Designing a minibinder against a bacterial GCN5 N-acetyltransferase

The target is a bacterial N-acetyltransferase of the GCN5 family. Its site combines a helix, neighbouring strands and several loops, and the binder is a small helical protein of 63 residues.

Target sequence: MASNNLYITKLSKSHNLKNFDCGNSDLNNYLNKYALKNQQSDSSTTYVACLESDVIGYYIITVASVIHENAPPRISKGLPKYPIPVALLARLAVSKEFQKRGIGRGLLKNCLIRVNQASDLIGIRALLVHAKDENARGWYQQFDFEPSPTDPLHLFLMLKDIRAMLES

Starting binder: MITFREVFEALDELGDEELAKEFMWYAAEVKARNFDELYSKLDEKGRKVLEKIKSLVEERRRR

This is the structural model for those sequences.
């Protein structure tokens, strides 16, 4: 069957990562050197956007916890004082060749779908993202992510808002 | 048969960034092996977006 597919799937050994270039060397190196290793050691999971045989984007999710003071009040309200359980979108990158074509938005939606699915199995209050700069912060805010009161580059999207977004 | 590379080429030449964002929002929803399978798996909203995409691809092919 001739492959002309477009899909987002879990990273595997069969994916060819050699030519991935998003324009940021740290993000390129993470995918090439650490992503599969960290997945195999159960410290994070990497999802890749594939166009035919090419990896054109990726994101990484894992778990984290956040002290109440670092979370927006809407997220911390009504919870025990223990650290708040969150999913963490640790990295998201799109190949330079495919930027400005909606790939990042597709990757984010795929992430939201998987976080919602995971929340059926374990406690997850919100999705946390670490935006690298003010431009990335603005991009995430378009999806109603709320900044942390203590770090404007740490943004949260409450699980119930994720569910509402996926329903529309 | 429409390929996803043709979709991105048509979006670059004849479409816009907002249509590309809509396309990817729906394409991320399901696993599909090709454009036609993607169309068959989407709801009415997603299908309307793909119909716009198809029109762009066909317009590009005529040039």
């Amino acid at each position: 069957m001739a492959s002309n597919n477009l899909y987002i799937t879990k990273l595997s050994k069969s994916h060819n990562l050699k030519n991935f270039d998003c324009g940021n060397s740290d993000l390129n190196n993470y995918l090439n050197k650490y992503a599969l290793k960290n997945q195999q050691s159960d410290s994070s999971t990497t999802y890749v956007a594939c166009l035919e045989s090419d990896v054109i984007g990726y994101y990484i999710i894992t778990v984290a916890s956040v002290i109440h003071e670092n979370a927006p009040p809407r997220i911390s309200k009504g919870l025990p004082k223990y650290p708040i359980p969150v999913a963490l979108l640790a990295r998201l990158a799109v190949s330079k060749e495919f930027q400005k074509r909606g790939i990042g938005r597709g990757l984010l939606k795929n992430c939201l779908i998987r976080v919602n699915q995971a929340s059926d199995l374990i406690g997850i209050r919100a999705l946390l993202v670490h935006a690298k700069d003010e431009n990335a912060r603005g991009w995430y805010q378009q999806f109603d992510f709320e900044p942390s009161p203590t770090d404007p580059l740490h943004l949260f999207l409450m699980l119930k808002d994720i569910r509402a977004m996926l329903e529309s | 048969m429409i390929t996803f590379r043709e979709v991105f080429e048509a979006l670059d030449e004849l479409g816009d960034e907002e249509l590309a964002k809509e396309f990817m929002w729906y394409a991320a929803e399901v696993k599909a092996r090709n454009f036609d399978e993607l169309y068959s798996k989407l709801d009415e909203k997603g299908r309307k977006v793909l119909e716009k995409i198809k029109s762009l691809v066909e317009e590009r092919r005529r040039r």

Every structure and binding outcome here comes from computation, not experiment. Each round mutates the parent, the best binder so far, which stays in place unless a variant beats it.

Problem. Would F4L, E17R and A28G hurt how the binder sticks to the target?

Solution. Yes, they are predicted to hurt badly. In the parent, F4 of the first helix rests on target N4, N5 and L6, while in the second helix E17 grazes target K100 and A28 covers target G106. The variant has no reliable placement. A smaller side chain at 4, a positive charge beside a lysine and a helix-loosening glycine could each contribute.

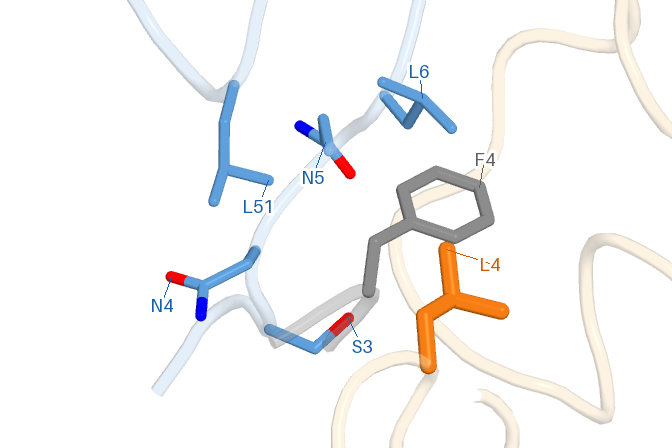
F4L beside target N4, N5, L6 and L51, with the old side chain gray, the new one orange and target residues blue. The close-ups each come from a single predicted structure, whose polar contacts are dashed; the text counts only contacts that most of the models share.

Problem. Claim: the variant with R5H, K21Q and F35L binds about as well as the parent. True or false?

Solution. False; it is predicted to bind better, and becomes the parent. In the first helix, H5 gives up arginine's salt bridges to target E52 and D54, keeps touching target L51 and hydrogen-bonds to target N4. In the second, Q21 hydrogen-bonds to target R105, plausibly a better neighbour for it than a positive lysine. Position 35 makes no lasting contact. Binder A32 also gains a backbone hydrogen bond with target L6. No single mutation can claim the gain.

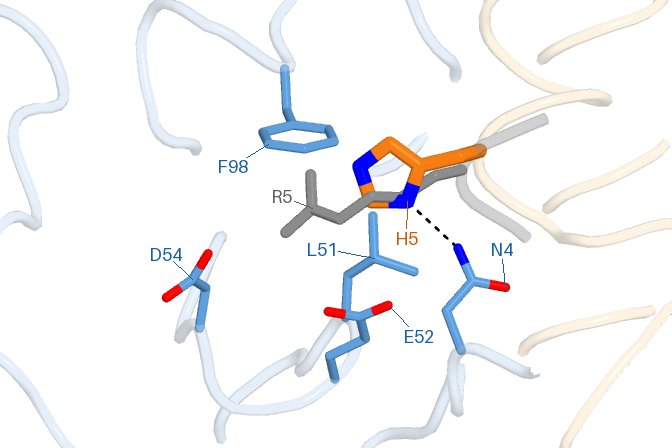
R5H with target N4, L51, E52 and D54.

Problem. Is the binder improved by T3Q, A32F and R33K?

Solution. It appears not; predicted binding worsens sharply. All three are loop positions. T3 touches target N4, and A32 and R33 pair backbone to backbone with target L6 and N4. The variant cannot be placed with confidence, perhaps because a bulky phenylalanine disturbs that close pairing.

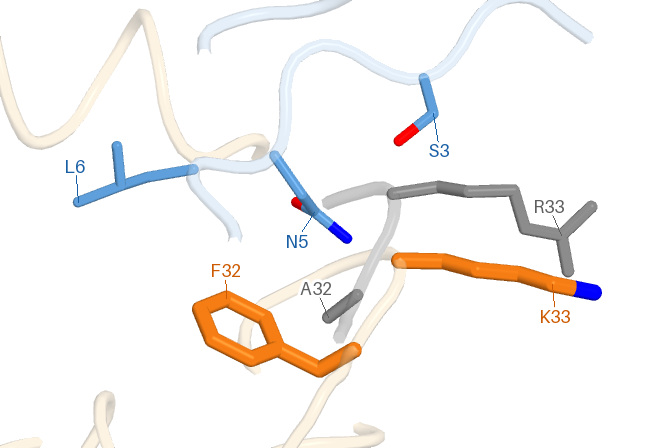
A32F and R33K near target S3, N5 and L6.

Problem. Could you tell me whether F8L, F23M and Y26N improve affinity?

Solution. No, predicted affinity drops steeply, and no dependable complex emerges. The parent's F8, in the first helix, lies against target L51, R101 and I103. In the second helix F23 meets target L6, and Y26 only brushes target K109. Losing two aromatic rings from a largely greasy patch is a plausible cause.

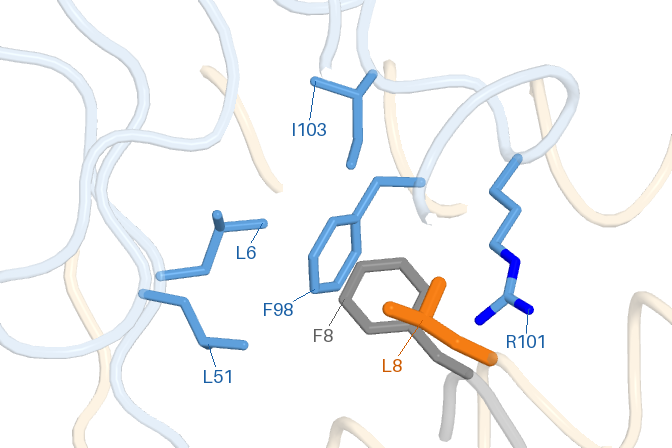
F8L among target L6, L51, R101 and I103.

Problem. What's the verdict on Q21T, Y26W and V30M?

Solution. Unfavourable, with much weaker predicted binding and no trustworthy pose. Threonine may be too short to keep Q21's hydrogen bond to target R105, and its branching suits a helix poorly. Y26 and the loop residue V30 only skim target K109 and L6, so their contacts explain little.

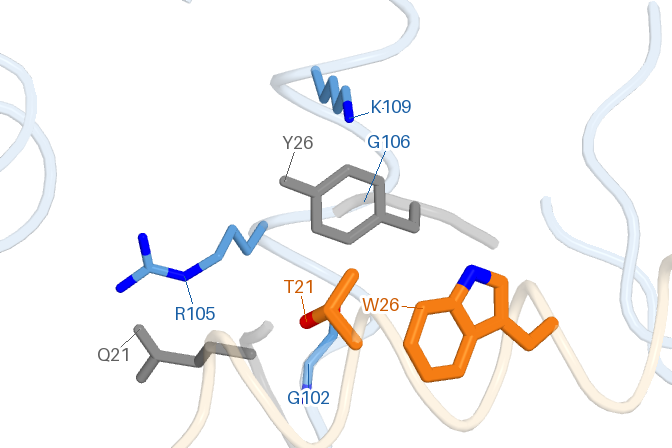
Q21T and Y26W near target R105 and K109.

Problem. Would H5R, A20T and F23Y hurt the binder's hold?

Solution. Yes, a large loss is predicted. The binder shifts, and R5 finds no stable partner where H5 met target N4 and L51. T20 still touches target R101. Y23 stays on target L6 and adds hydrogen bonds to its backbone and to target N5. However, binder F4 leaves target L6, and F8 trades target R101 and I103 for L6. The new polar bonds apparently cannot pay for the disturbed packing.

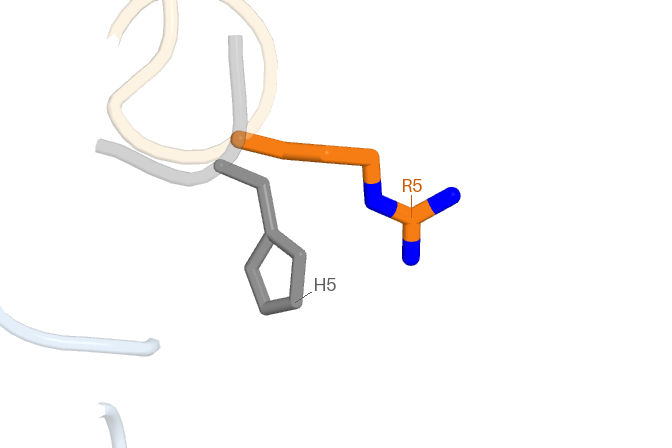
H5R with the old binder laid onto the new pose, where no target residue is near enough to draw.

Problem. Claim: F4L, Q21I and A27V leave binding about equal to the parent's. True or false?

Solution. False; the variant is predicted to bind far worse, and its position is uncertain. F4 again loses the ring that covers target N4 and L6. Isoleucine cannot supply Q21's hydrogen bond to target R105, and valine adds bulk where A27, in the second helix, just reaches target L6. Both F4L variants fare badly, though neither isolates it.

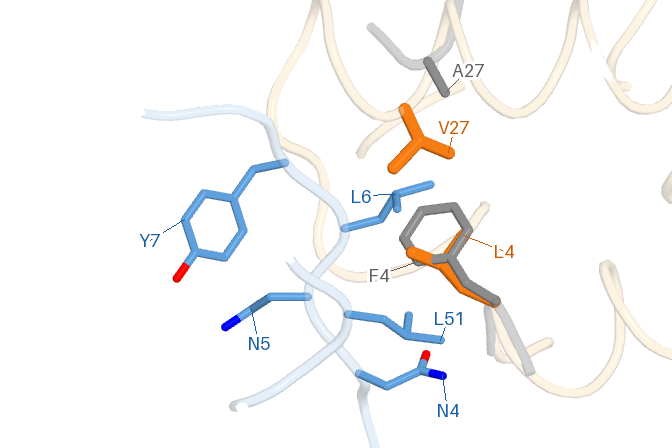
F4L and A27V, laid onto the parent's pose, near target N4, N5, L6 and Y7.

Problem. Is the binder improved by Y26L, K31N and R33E?

Solution. It appears not; predicted binding falls a long way, with no settled pose. In the parent, Y26 hardly meets target K109, the loop residue K31 leans on target Y7, and R33 bonds to target N4 through its backbone. Reversing the charge at 33 might unsettle the loop, but the contacts do not identify a cause.

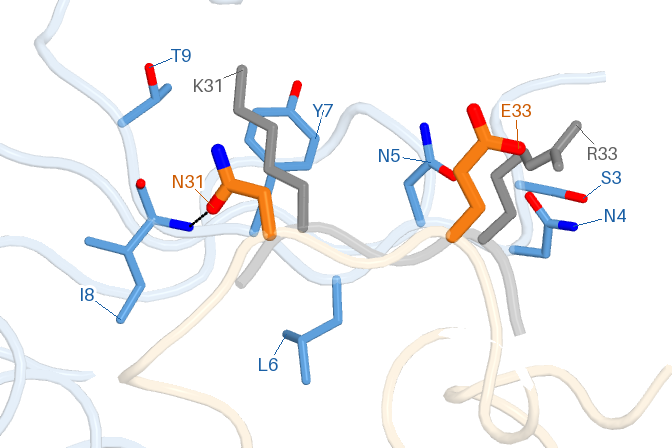
R33E and K31N along target S3 to T9.

Problem. Can you say whether F8L, E29D and A32K raise affinity?

Solution. No, computed affinity drops heavily, and the model finds no convincing complex. Leucine offers less surface than F8 to target L51, R101 and I103. Aspartate keeps the charge of the loop residue E29 but shortens its reach toward its salt-bridge partner, target K109. Lysine may crowd A32's backbone pairing with target L6.

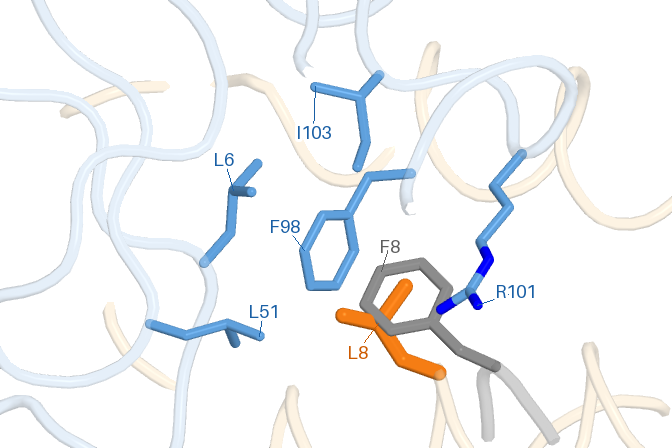
F8L beside target L51, F98, R101 and I103.

Problem. What's the verdict on H5R, L11I and K31N?

Solution. Favourable: predicted binding improves, and this is the new parent. R5 gives up histidine's bond to target N4 and recovers the salt bridges to target E52 and D54. N31 keeps contact with target Y7 and adds a hydrogen bond to the backbone of target I8, a job well suited to a short amide. I11, in the first helix, makes no persistent contact, while binder A28 gains a backbone hydrogen bond to target N110. H5R and K31N have each appeared in a losing variant, so their companions evidently matter.

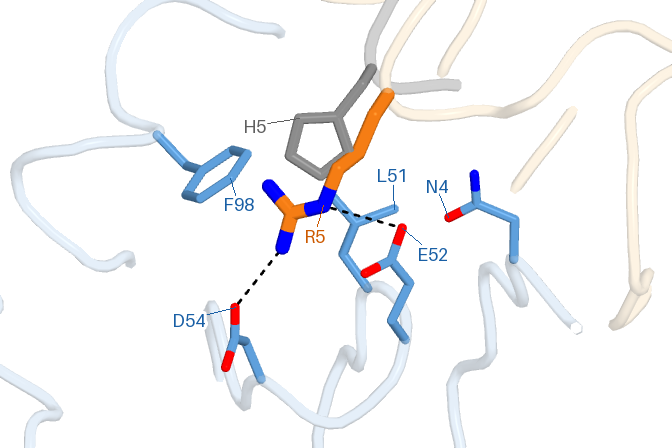
H5R facing target N4, L51, E52 and D54.

Problem. Would A20I, N31D and A32L hurt binding?

Solution. Yes, they are predicted to hurt greatly, leaving no reliable pose. Aspartate lacks the amide hydrogens that N31 may be donating to the backbone of target I8. The other two mutations enlarge alanines lying against target R101 and L6. Every variant with a larger residue at 32 has fared badly, which suggests little room there.

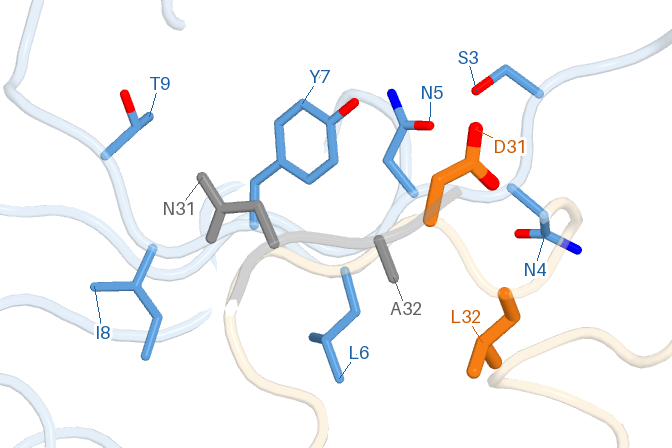
N31D and A32L, laid onto the parent's pose, near target L6, Y7 and I8.

Problem. Claim: the variant with M24L, E29F and R33L matches the parent in binding. True or false?

Solution. False; its predicted binding is much worse, and it cannot be placed securely. M24, in the second helix, fits against target L6, G102, I103 and G106, a surface that may suit flexible methionine better than branched leucine. Phenylalanine cannot form E29's salt bridge to target K109. In this parent, R33 only skirts the target.

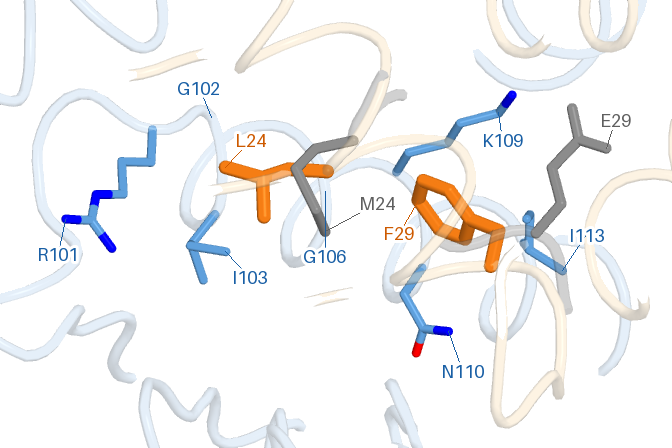
M24L and E29F, laid onto the parent's pose, near target G102, I103, G106 and K109.

Problem. Is the binder improved by Q21E and L35F?

Solution. It appears so in the model, and both mutations carry forward. Q21 rested against target G102 and R105; E21 stays on R105 and forms a salt bridge with it. Position 35, in the third helix, stays out of steady contact with either side chain. The new charge pairing is the likelier explanation, though an effect of F35 on the fold cannot be excluded.

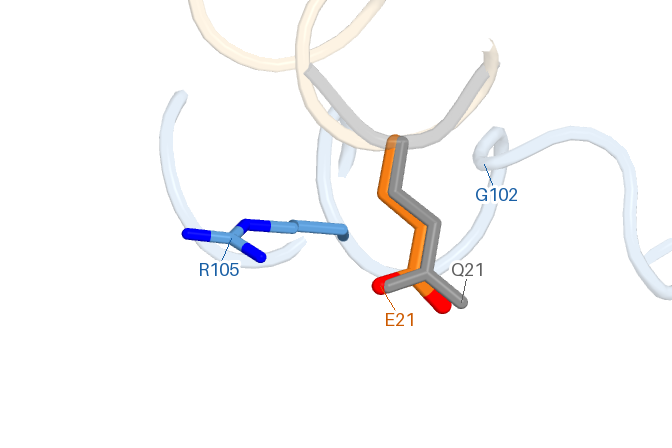
Q21E next to target G102 and R105.

Problem. Would you tell me whether E29I and K45F improve affinity?

Solution. No, expected affinity drops sharply, and the pose becomes unreliable. K45, in the fourth helix, scarcely reaches target S168, whereas E29 forms a salt bridge with target K109. Losing that bridge is the more evident cost, although a phenylalanine at 45 could bring its own problems.

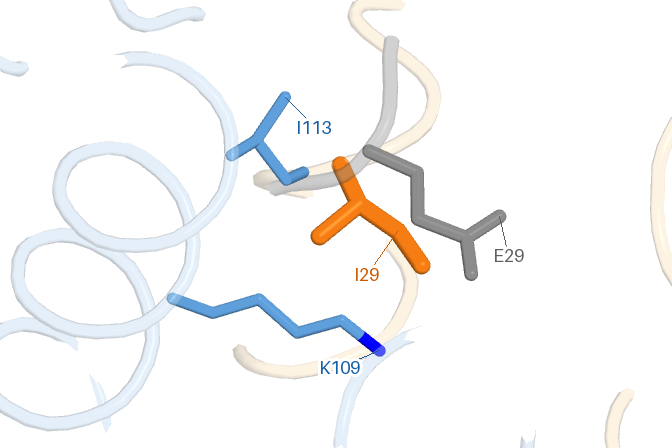
E29I near target K109 and I113.

Problem. What's the verdict on A10V, A20G and L42A?

Solution. Favourable: modelled binding improves, giving a new parent. Neither position 10 in the first helix nor position 42 in a loop holds a contact before or after. A20 pressed on target R101, while G20 only grazes R101 and G102. Binder I11 now meets target R101, and F8 gains a backbone hydrogen bond to it along with contact to target L6. Removing a methyl group may let R101 settle against the first helix. That would fit the poor results with threonine and isoleucine at 20, but remains an inference.

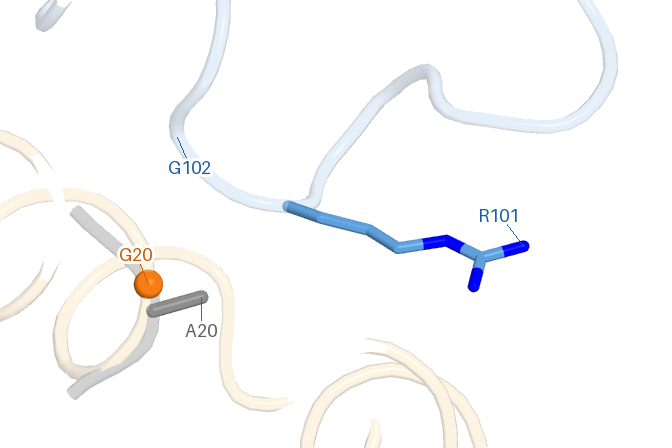
A20G beside target R101 and G102.

Problem. Would W25Y, E29W and N31F hurt how the binder sticks?

Solution. Yes, the predicted loss is large. W25, in the second helix, spans target R105, K109 and M165 and makes a backbone hydrogen bond with K109; Y25 keeps only the packing against K109. W29 touches target N110 and I113 but forfeits the salt bridge. F31 stays on target Y7 without the hydrogen bond to I8, and binder A28 loses its bond to target N110. The new rings seem a poor trade for specific polar partners.

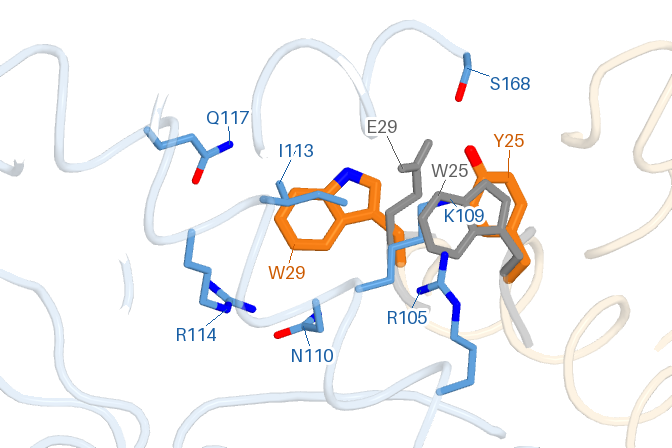
W25Y and E29W near target R105, K109, N110 and I113.

The best design comes from round 15. It differs from the start by A10V, L11I, A20G, K21E, K31N and L42A, has a confidently modelled interface and is predicted to bind far better.

Final binder: MITFREVFEVIDELGDEELGEEFMWYAAEVNARNFDELYSKADEKGRKVLEKIKSLVEERRRR

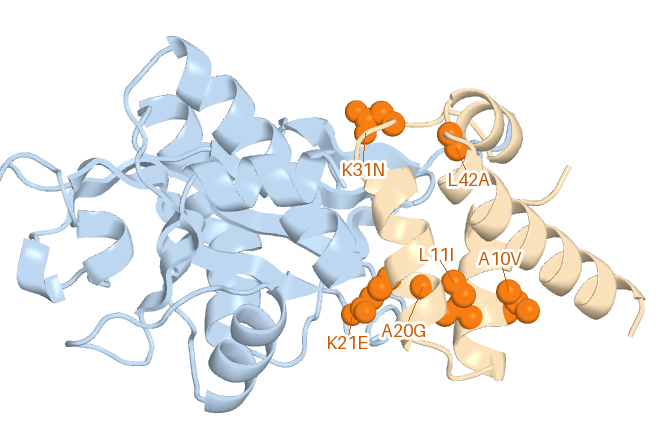
The final complex, with the target pale blue, the binder pale orange and side chains that differ from the start as orange spheres.

What does this target want? The predictions favour a hydrophobic centre, with binder F4, F8 and F23 around target L6, F8 also reaching target L51 and I103, and M24 against the target helix. Beside it, a broad tryptophan at 25 covers target R105, K109 and M165.

Around that centre, they favour matched polar partners: binder E29 for target K109, N31 for the backbone of target I8, and E21 beside target R105, although that last salt bridge is absent from the final model. Binder R5 pairs with target E52 and D54, but histidine also serves in one improved design. Small residues are favoured at binder positions 20, 28 and 32, where the chains come close.

The predictions argue against shrinking the central aromatics, enlarging positions 20 or 32, and replacing E29 with a shorter or nonpolar side chain. Because every round combines mutations, these preferences are inferred from patterns, and none is established for one residue alone.